# Reading the interface between a minibinder and UPF0102 protein CA267_004490

The starting design is a 66-residue minibinder that lays a strand and a helix against its target, the UPF0102 protein CA267_004490 from Alteromonadaceae. All structures and outcomes here are computed predictions, not laboratory measurements.

Target sequence: MQTQISGQQAEKKAVEHLQQQGLKLVCQNYHTRVGEIDIVMRDGDTWVCVEVKYRHSHHHGYAAEFVTPSKMKKMVKAFEQFLLHKGLNPTHTPLRIDVVALDGHQLQWLKNIY

Starting binder: GFVMPTIRAGKHEITVVAPADTPLAEVERMFLESIASRALFVSEETTRRLHAEMRKALRRLNRARQ

A model of the two together, with the target as the first chain:
Amino acid sequence: MQTQISGQQAEKKAVEHLQQQGLKLVCQNYHTRVGEIDIVMRDGDTWVCVEVKYRHSHHHGYAAEFVTPSKMKKMVKAFEQFLLHKGLNPTHTPLRIDVVALDGHQLQWLKNIY
Amino acid sequence: GFVMPTIRAGKHEITVVAPADTPLAEVERMFLESIASRALFVSEETTRRLHAEMRKALRRLNRARQ
Repeated sequence: MQTQISGQQAEKKAVEHLQQQGLKLVCQNYHTRVGEIDIVMRDGDTWVCVEVKYRHSHHHGYAAEFVTPSKMKKMVKAFEQFLLHKGLNPTHTPLRIDVVALDGHQLQWLKNIY
Repeated sequence: GFVMPTIRAGKHEITVVAPADTPLAEVERMFLESIASRALFVSEETTRRLHAEMRKALRRLNRARQ
């Protein structure tokens, strides 16, 4: 039986990994009426919305377990609202969406999934 | 330690981070999951390129363990 991590530990590990890769943390758990953003980072001039997926045990992977198209749309809308709140124009702001999936001692970083 | 193989097709990138002794089949499985998840959002050509890049990355890992 392998050690598992909590959702809070998964987000912390995701932030630590991304910081080691040179990204800067902006905020976590940003709430909007249309959805929540787990992590917002900066990668140079690019604003990055990061979804963290925590998996308890070894399972067959399904593509939908990362981000469904419906979830993607909600994430994009929430991220645009975040950018507007920061005084940025989403149309003119470099942005991307990443997923970090964690399972025990393993991590998958899907950069620019959209 | 850990290994951190990365594959890329255009702007799309997948990195797997795993303990250095992780079986290659497990690393392959993680890449395949990630590629399948992107098939919802990227072209068939991008998907084929990611599979080709995965195979290259697995060969490099195999050689490094020799």

The binder's second strand pairs with a strand near the target's C-terminus: binder Glu13, Thr15 and Val17 make backbone hydrogen bonds with target Lys111, Trp109 and Leu107, respectively. Just before this strand, binder Lys11 reaches the target's tail at Asn112 and Tyr114.

The binder's first helix runs alongside. Its Glu26, Met30 and Ser34 cover target Gln106, Gln108 and Leu110, and its Glu33 forms a salt bridge with target Arg55. Farther along, binder Ser37, Leu40 and Phe41 rest on a hydrophobic surface formed by target Phe66, Pro69 and Met72.

Each mutant is built on the best design so far, the baseline, and compared with it.

## Mutant 1: V3I

For the binder carrying V3I, predicted association with the target is favored over the baseline. This binder loop position makes no lasting contact with the target as either valine or isoleucine, so the contacts do not explain the gain. V3I is carried forward.

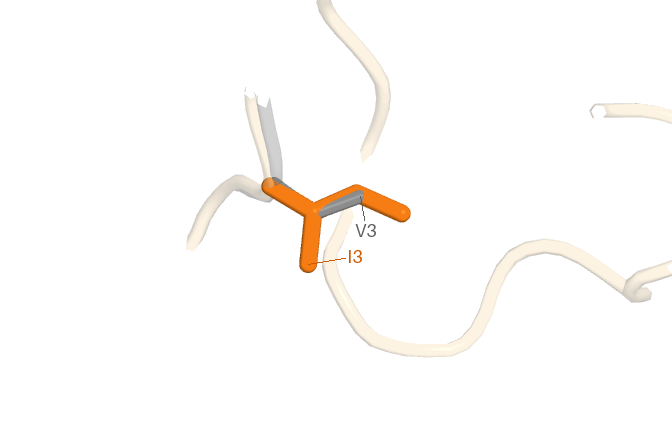
V3I, with the old side chain gray and the new one orange; target residues are blue in the close-ups, but none is near enough to appear here. In every panel, a dashed line is a polar contact in that particular model; only those that persist from model to model count as bonds in the text.

## Mutant 2: S37N

The S37N mutant's predicted affinity stays about level with the baseline. In the binder helix, Asn37 lies against target Phe66 as serine does and adds a hydrogen bond to the backbone of target Ala64. Binder Leu40 comes away from target Pro69, however, and the effects may cancel. Ser37 stays in the baseline.

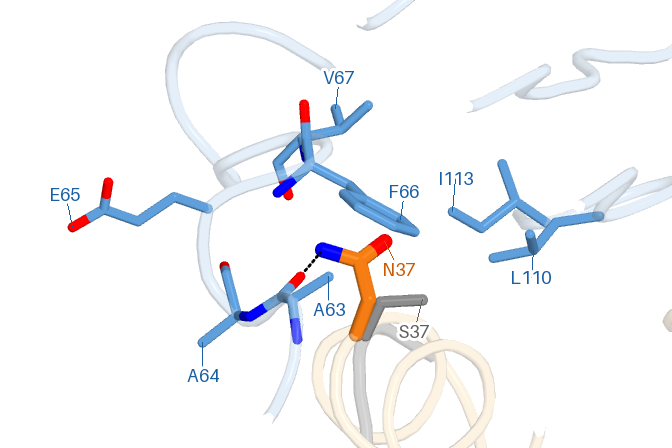
S37N beside target Ala64, Glu65, Phe66 and Val67.

## Mutant 3: E13D+P19H

The E13D+P19H mutant is expected to bind far less strongly. The replacements flank the strand pairing, where binder Glu13 meets target Lys111 and binder Pro19 rests on target His105. The mutant cannot be placed reliably on the target. Aspartate suits strands poorly, and losing proline could loosen the loop, but neither replacement can be singled out. Both are dropped.

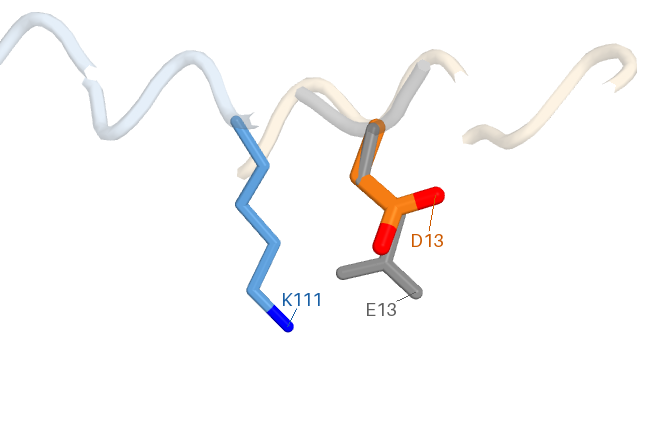
E13D next to target Lys111.

## Mutant 4: E13Y+E26T

With E13Y+E26T, predicted binding weakens sharply. In the baseline, binder Glu13 lies along target Lys111, while Glu26 in the binder helix hydrogen-bonds to target Gln106. Again no dependable arrangement emerges, so there are no new contacts to read. Threonine may be too short to reach the glutamine, though this pair cannot show which replacement matters. Neither is kept.

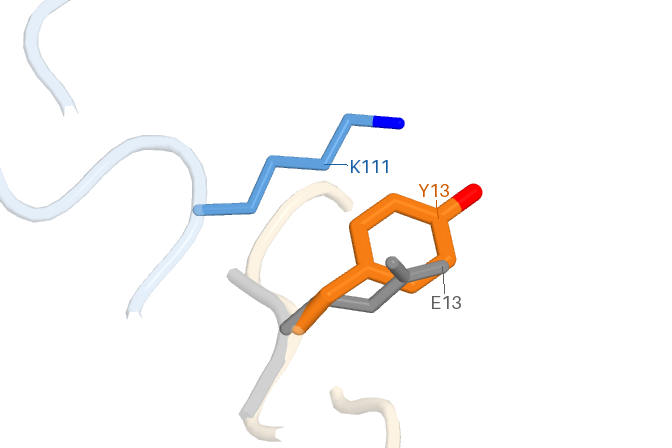
E13Y near target Lys111, with the mutant superimposed on the earlier design's pose.

## Mutant 5: E33V

Given E33V, the binder is predicted to engage the target less readily. Glu33 in the binder helix pairs its charge with target Arg55 and touches target Ala63, whereas valine contacts target Tyr62. Binder Ala36 and Arg38 gain packing against target Phe66 and Leu110, respectively, but that apparently does not make up for the lost salt bridge. Glu33 stays.

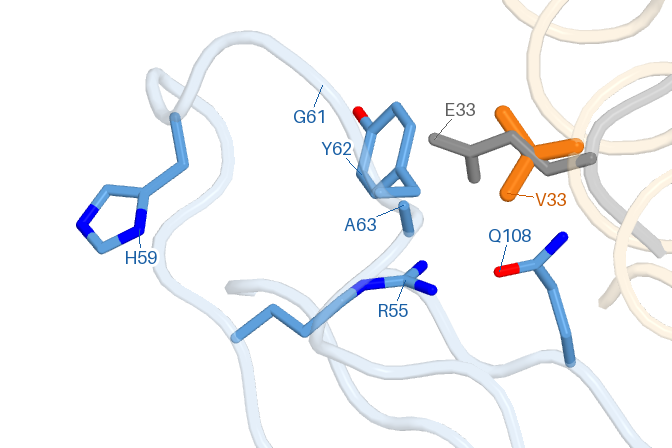
E33V among target Arg55, Tyr62, Ala63 and Gln108.

## Mutant 6: F41L

For the binder carrying F41L, modelled association is disfavored relative to the baseline. From the binder helix, the Phe41 ring spans target Pro69, Met72 and Ile113, while leucine reaches only Pro69. Being hydrophobic seems insufficient if the side chain cannot cover the patch. Phe41 is retained.

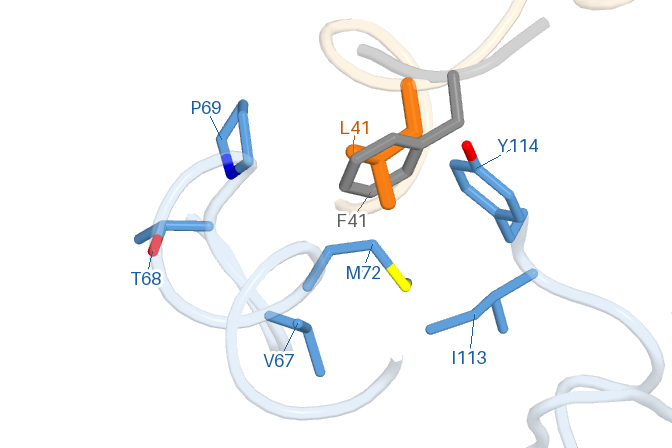
F41L facing target Pro69, Met72, Ile113 and Tyr114.

## Mutant 7: T15L+R29I

The T15L+R29I mutant's computed affinity sinks far below the baseline. On the binder strand, Leu15 preserves threonine's backbone bonding and packing with target Trp109. On the helix, Arg29 only grazes target Gln106, and its isoleucine replacement settles against target Tyr62.

Elsewhere, binder Arg38 loses its hydrogen bond to the backbone of target Asn112. That may contribute, but these modest shifts hardly explain so large a fall, and the replacements cannot be separated. Both are discarded.

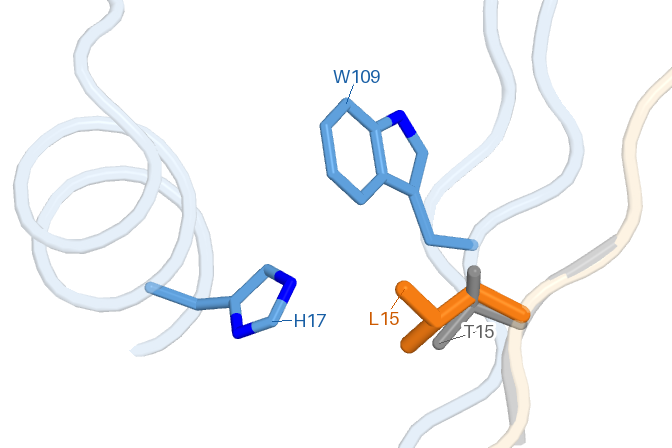
T15L beside target His17 and Trp109.

## Mutant 8: V16W

The V16W mutant is predicted to bind much less strongly. Val16, in the middle of the binder's pairing strand, only brushes target Leu107 and Gln108. With tryptophan, the binder has no well-defined position on the target. A plausible reading is that the bulky indole does not fit this arrangement. Val16 stays.

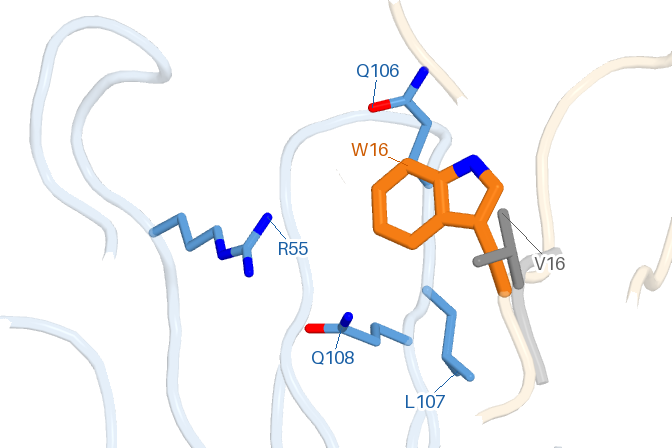
V16W with target Arg55, Gln106, Leu107 and Gln108.

## Mutant 9: E26R

With E26R, modelled binding weakens greatly. Glu26 in the binder helix accepts a hydrogen bond from target Gln106, which arginine scarcely contacts. Losing that bond, reversing the charge, or both could be responsible. This also makes E26T a reasonable suspect in the earlier pair. Glu26 is retained.

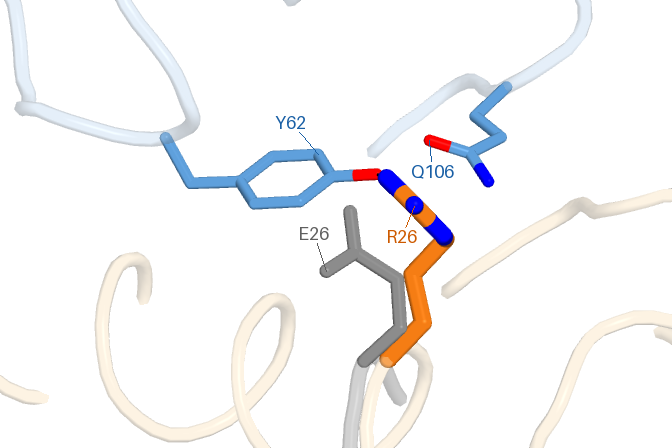
E26R near target Tyr62 and Gln106.

## Mutant 10: K11L

Carrying K11L, the binder is expected to bind the target less readily. From its loop, binder Lys11 lies against target Asn112 and hydrogen-bonds to the backbone of target Tyr114. Leucine has no side-chain donor and only skims target Lys111 and Asn112, so the hold on the target's tail probably loosens. Lys11 stays.

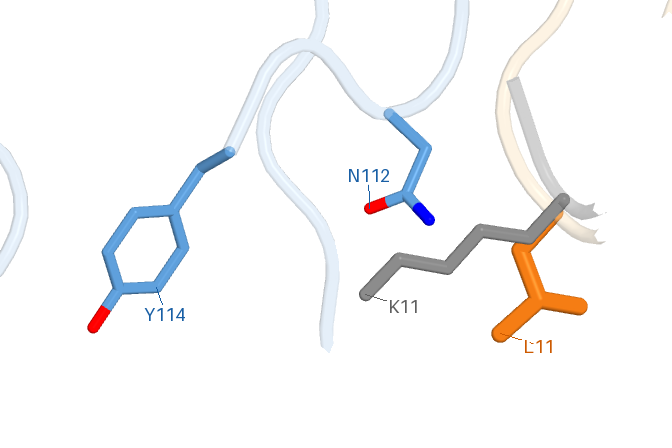
K11L beside target Asn112 and Tyr114.

## Mutant 11: V16Y

For the binder carrying V16Y, predicted association is strongly disfavored relative to the baseline. Where valine makes only glancing contact, tyrosine hydrogen-bonds to target Gln106 and presses against both it and Gln108. Meanwhile, binder Thr15 loses its packing with target Trp109, and binder Met30 with target Gln106. Taken with V16W, this suggests that a large ring here disturbs more useful contacts than it supplies. Val16 remains.

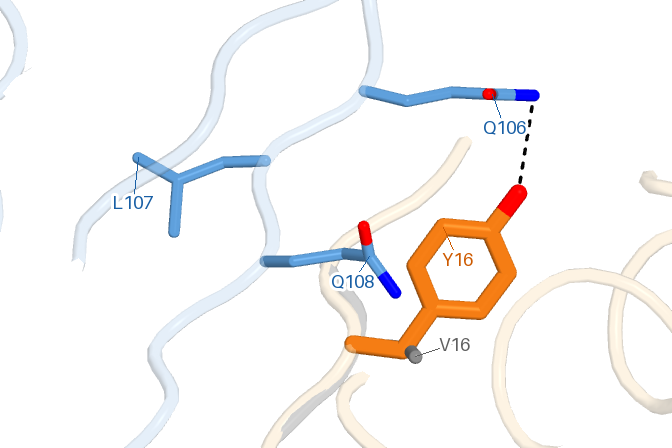
V16Y against target Gln106, Leu107 and Gln108.

## Mutant 12: E13A

The E13A mutant's predicted affinity drops far below the baseline. Binder Ala13 keeps the backbone bonding and packing with target Lys111, and binder Phe2 gains contact with target His105, so the contacts do not account for the loss. Alanine may cover the lysine less well or support the strand poorly. The replacement is dropped.

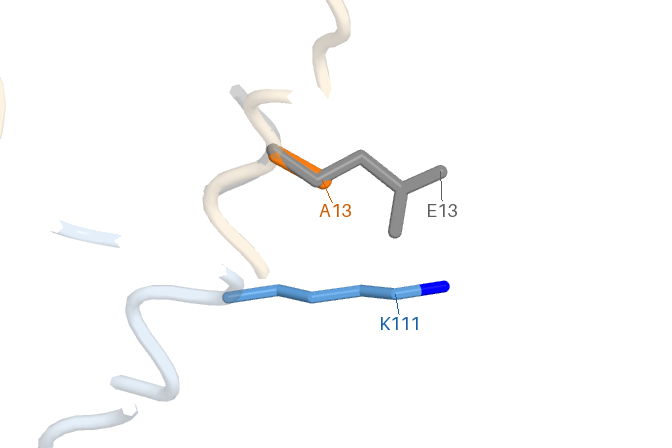
E13A opposite target Lys111.

## Mutant 13: L40K

The L40K mutant is predicted to bind more strongly. Leu40 in the binder helix rests on target Pro69, whereas lysine hardly reaches it, and no new contact explains the gain. A charged side chain may suit this edge of the interface, particularly as the facing target loop carries the acidic Glu65. L40K joins V3I in the baseline.

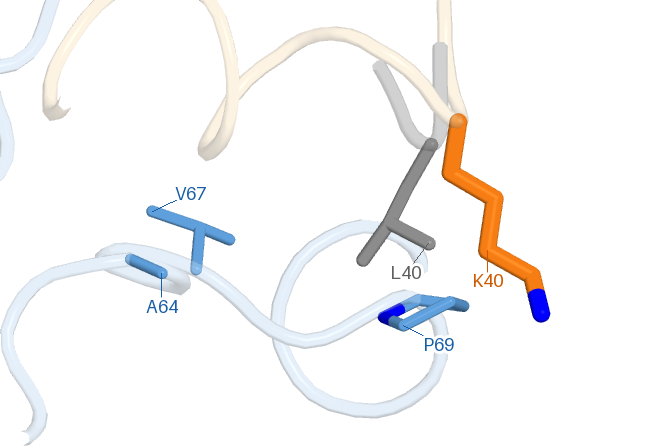
L40K near target Ala64, Val67 and Pro69.

## Mutant 14: S37N+R38Q

With S37N+R38Q, predicted binding improves. Binder Asn37 keeps serine's packing against target Phe66 and adds hydrogen bonds to the backbone of target Ala64 and Phe66. Next along the helix, Gln38 trades arginine's bonds to the backbone of target Lys111 and Asn112 for bonding to the backbone of Ile113, against which it still packs. Binder Lys11 loses a backbone hydrogen bond to target Asn112.

Amide side chains are good partners for exposed loop backbone, which may explain the gain. S37N alone makes little difference on the earlier baseline, so R38Q or the combination may be responsible, but R38Q is not tested alone. Both are carried forward.

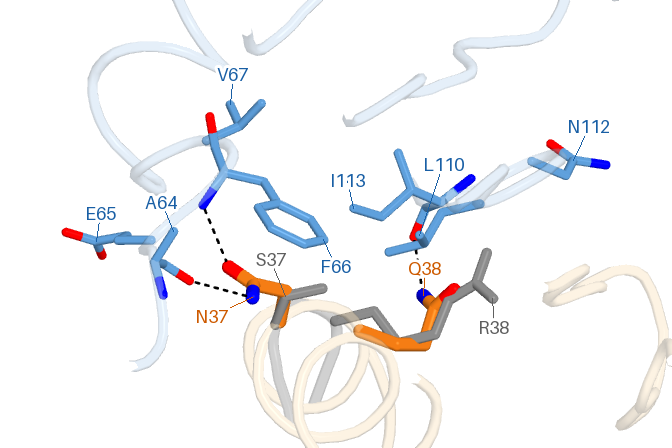
S37N+R38Q amid target Ala64, Phe66, Asn112 and Ile113.

## Mutant 15: E13Y

Given E13Y, the binder is predicted to bind the target much as before. Tyrosine preserves glutamate's backbone bonding and packing with target Lys111. A negative charge therefore seems unnecessary at binder position 13, and the contrast with alanine suggests that side-chain length matters more. Suspicion in E13Y+E26T shifts further toward E26T, although the baseline has changed since. Glu13 stays.

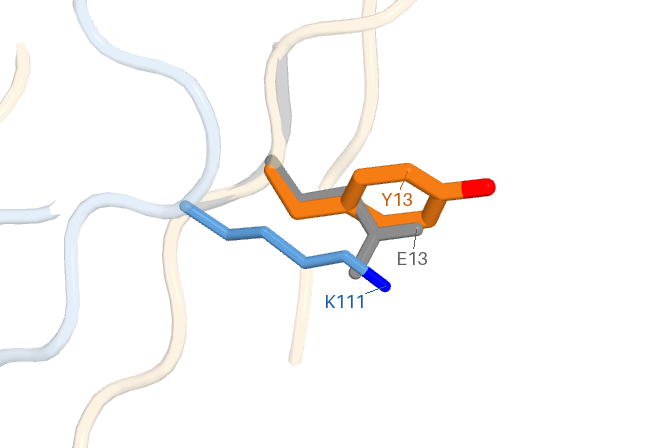
E13Y alongside target Lys111.

## Mutant 16: T15Y+F41M

For the binder carrying T15Y+F41M, computed association is on par with the baseline. Binder Tyr15 keeps threonine's interactions with target Trp109 and also reaches target Lys111, which now forms a salt bridge with binder Glu13. Binder Met41 covers target Pro69, Met72 and Ile113 but lacks phenylalanine's contact with Tyr114. Each replacement may be tolerated, or a gain on the strand may offset a loss on the helix. Neither is adopted.

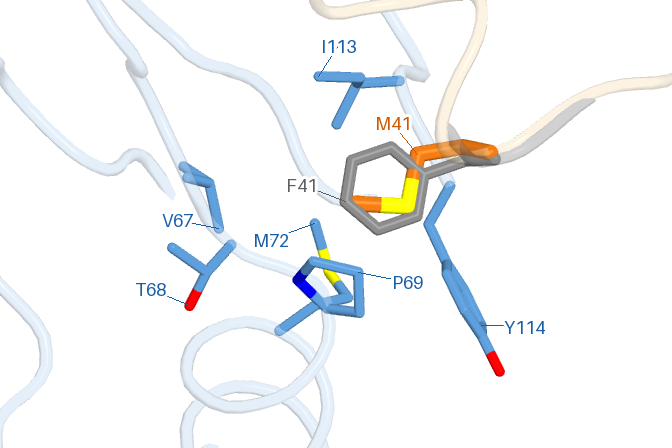
F41M facing target Pro69, Met72, Ile113 and Tyr114.

## Mutant 17: M4Q+N37A

The M4Q+N37A mutant's expected affinity stays roughly level with the baseline. Met4 in the binder loop leans on target His17, while glutamine only grazes target His17 and Gln21. Binder Ala37 still touches target Phe66 but gives up asparagine's hydrogen bonds. Binder Glu33 also loses its contacts with target Phe66 and Gln108, and binder Lys40 its packing with target Glu65.

The contacts do not explain why these losses cost so little, but the result suggests that Asn37's hydrogen bonds are dispensable. The baseline is unchanged.

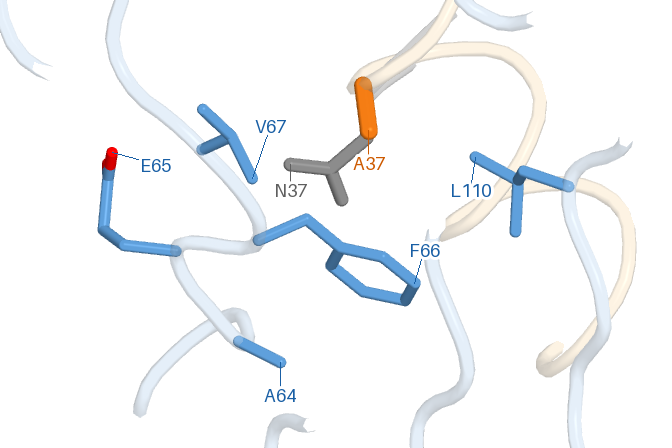
N37A beside target Ala64, Glu65, Phe66 and Leu110.

## The resulting design: V3I+S37N+R38Q+L40K

The best design overall is mutant 14, which carries V3I+S37N+R38Q+L40K. It is predicted to bind far better than the starting design, and its interface is modelled with confidence. In this complex, binder Lys40 forms a salt bridge with target Glu65, supporting an electrostatic reading of L40K.

Final binder: GFIMPTIRAGKHEITVVAPADTPLAEVERMFLESIANQAKFVSEETTRRLHAEMRKALRRLNRARQ

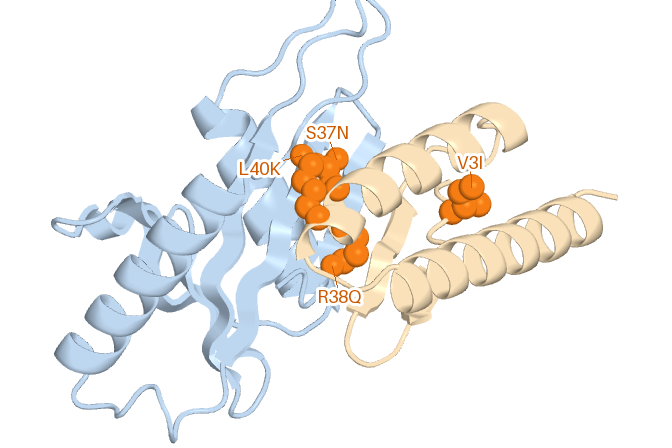
The whole final complex, with the target pale blue, the binder pale orange and the side chains that differ from the start as orange spheres.

## What this target wants from a binder

The predictions favor a binder strand paired with target Leu107, Trp109 and Lys111 through positions 17, 15 and 13. Binder position 13 appears to need a substantial side chain, with glutamate or tyrosine serving and alanine faring badly. Position 16 does best as the compact valine, and Lys11 provides a donor for the target's tail.

Along the binder helix, they favor Glu26 facing target Gln106, Glu33 facing target Arg55 and Lys40 facing target Glu65, while binder Met30 and Ser34, never varied, sit against target Gln108. The binder's Asn37 and Gln38 are favored as a pair against the target's loop backbone, though position 37 seems permissive. Position 41 calls for a hydrophobic side chain that spans target Pro69, Met72 and Ile113: phenylalanine, or possibly methionine.

The predictions argue against large aromatic rings at binder position 16, leucine at 41, and replacements that remove the polar contacts at 11, 26 or 33. Added contacts alone are a poor guide, since several mutants gain them while their predicted binding falls.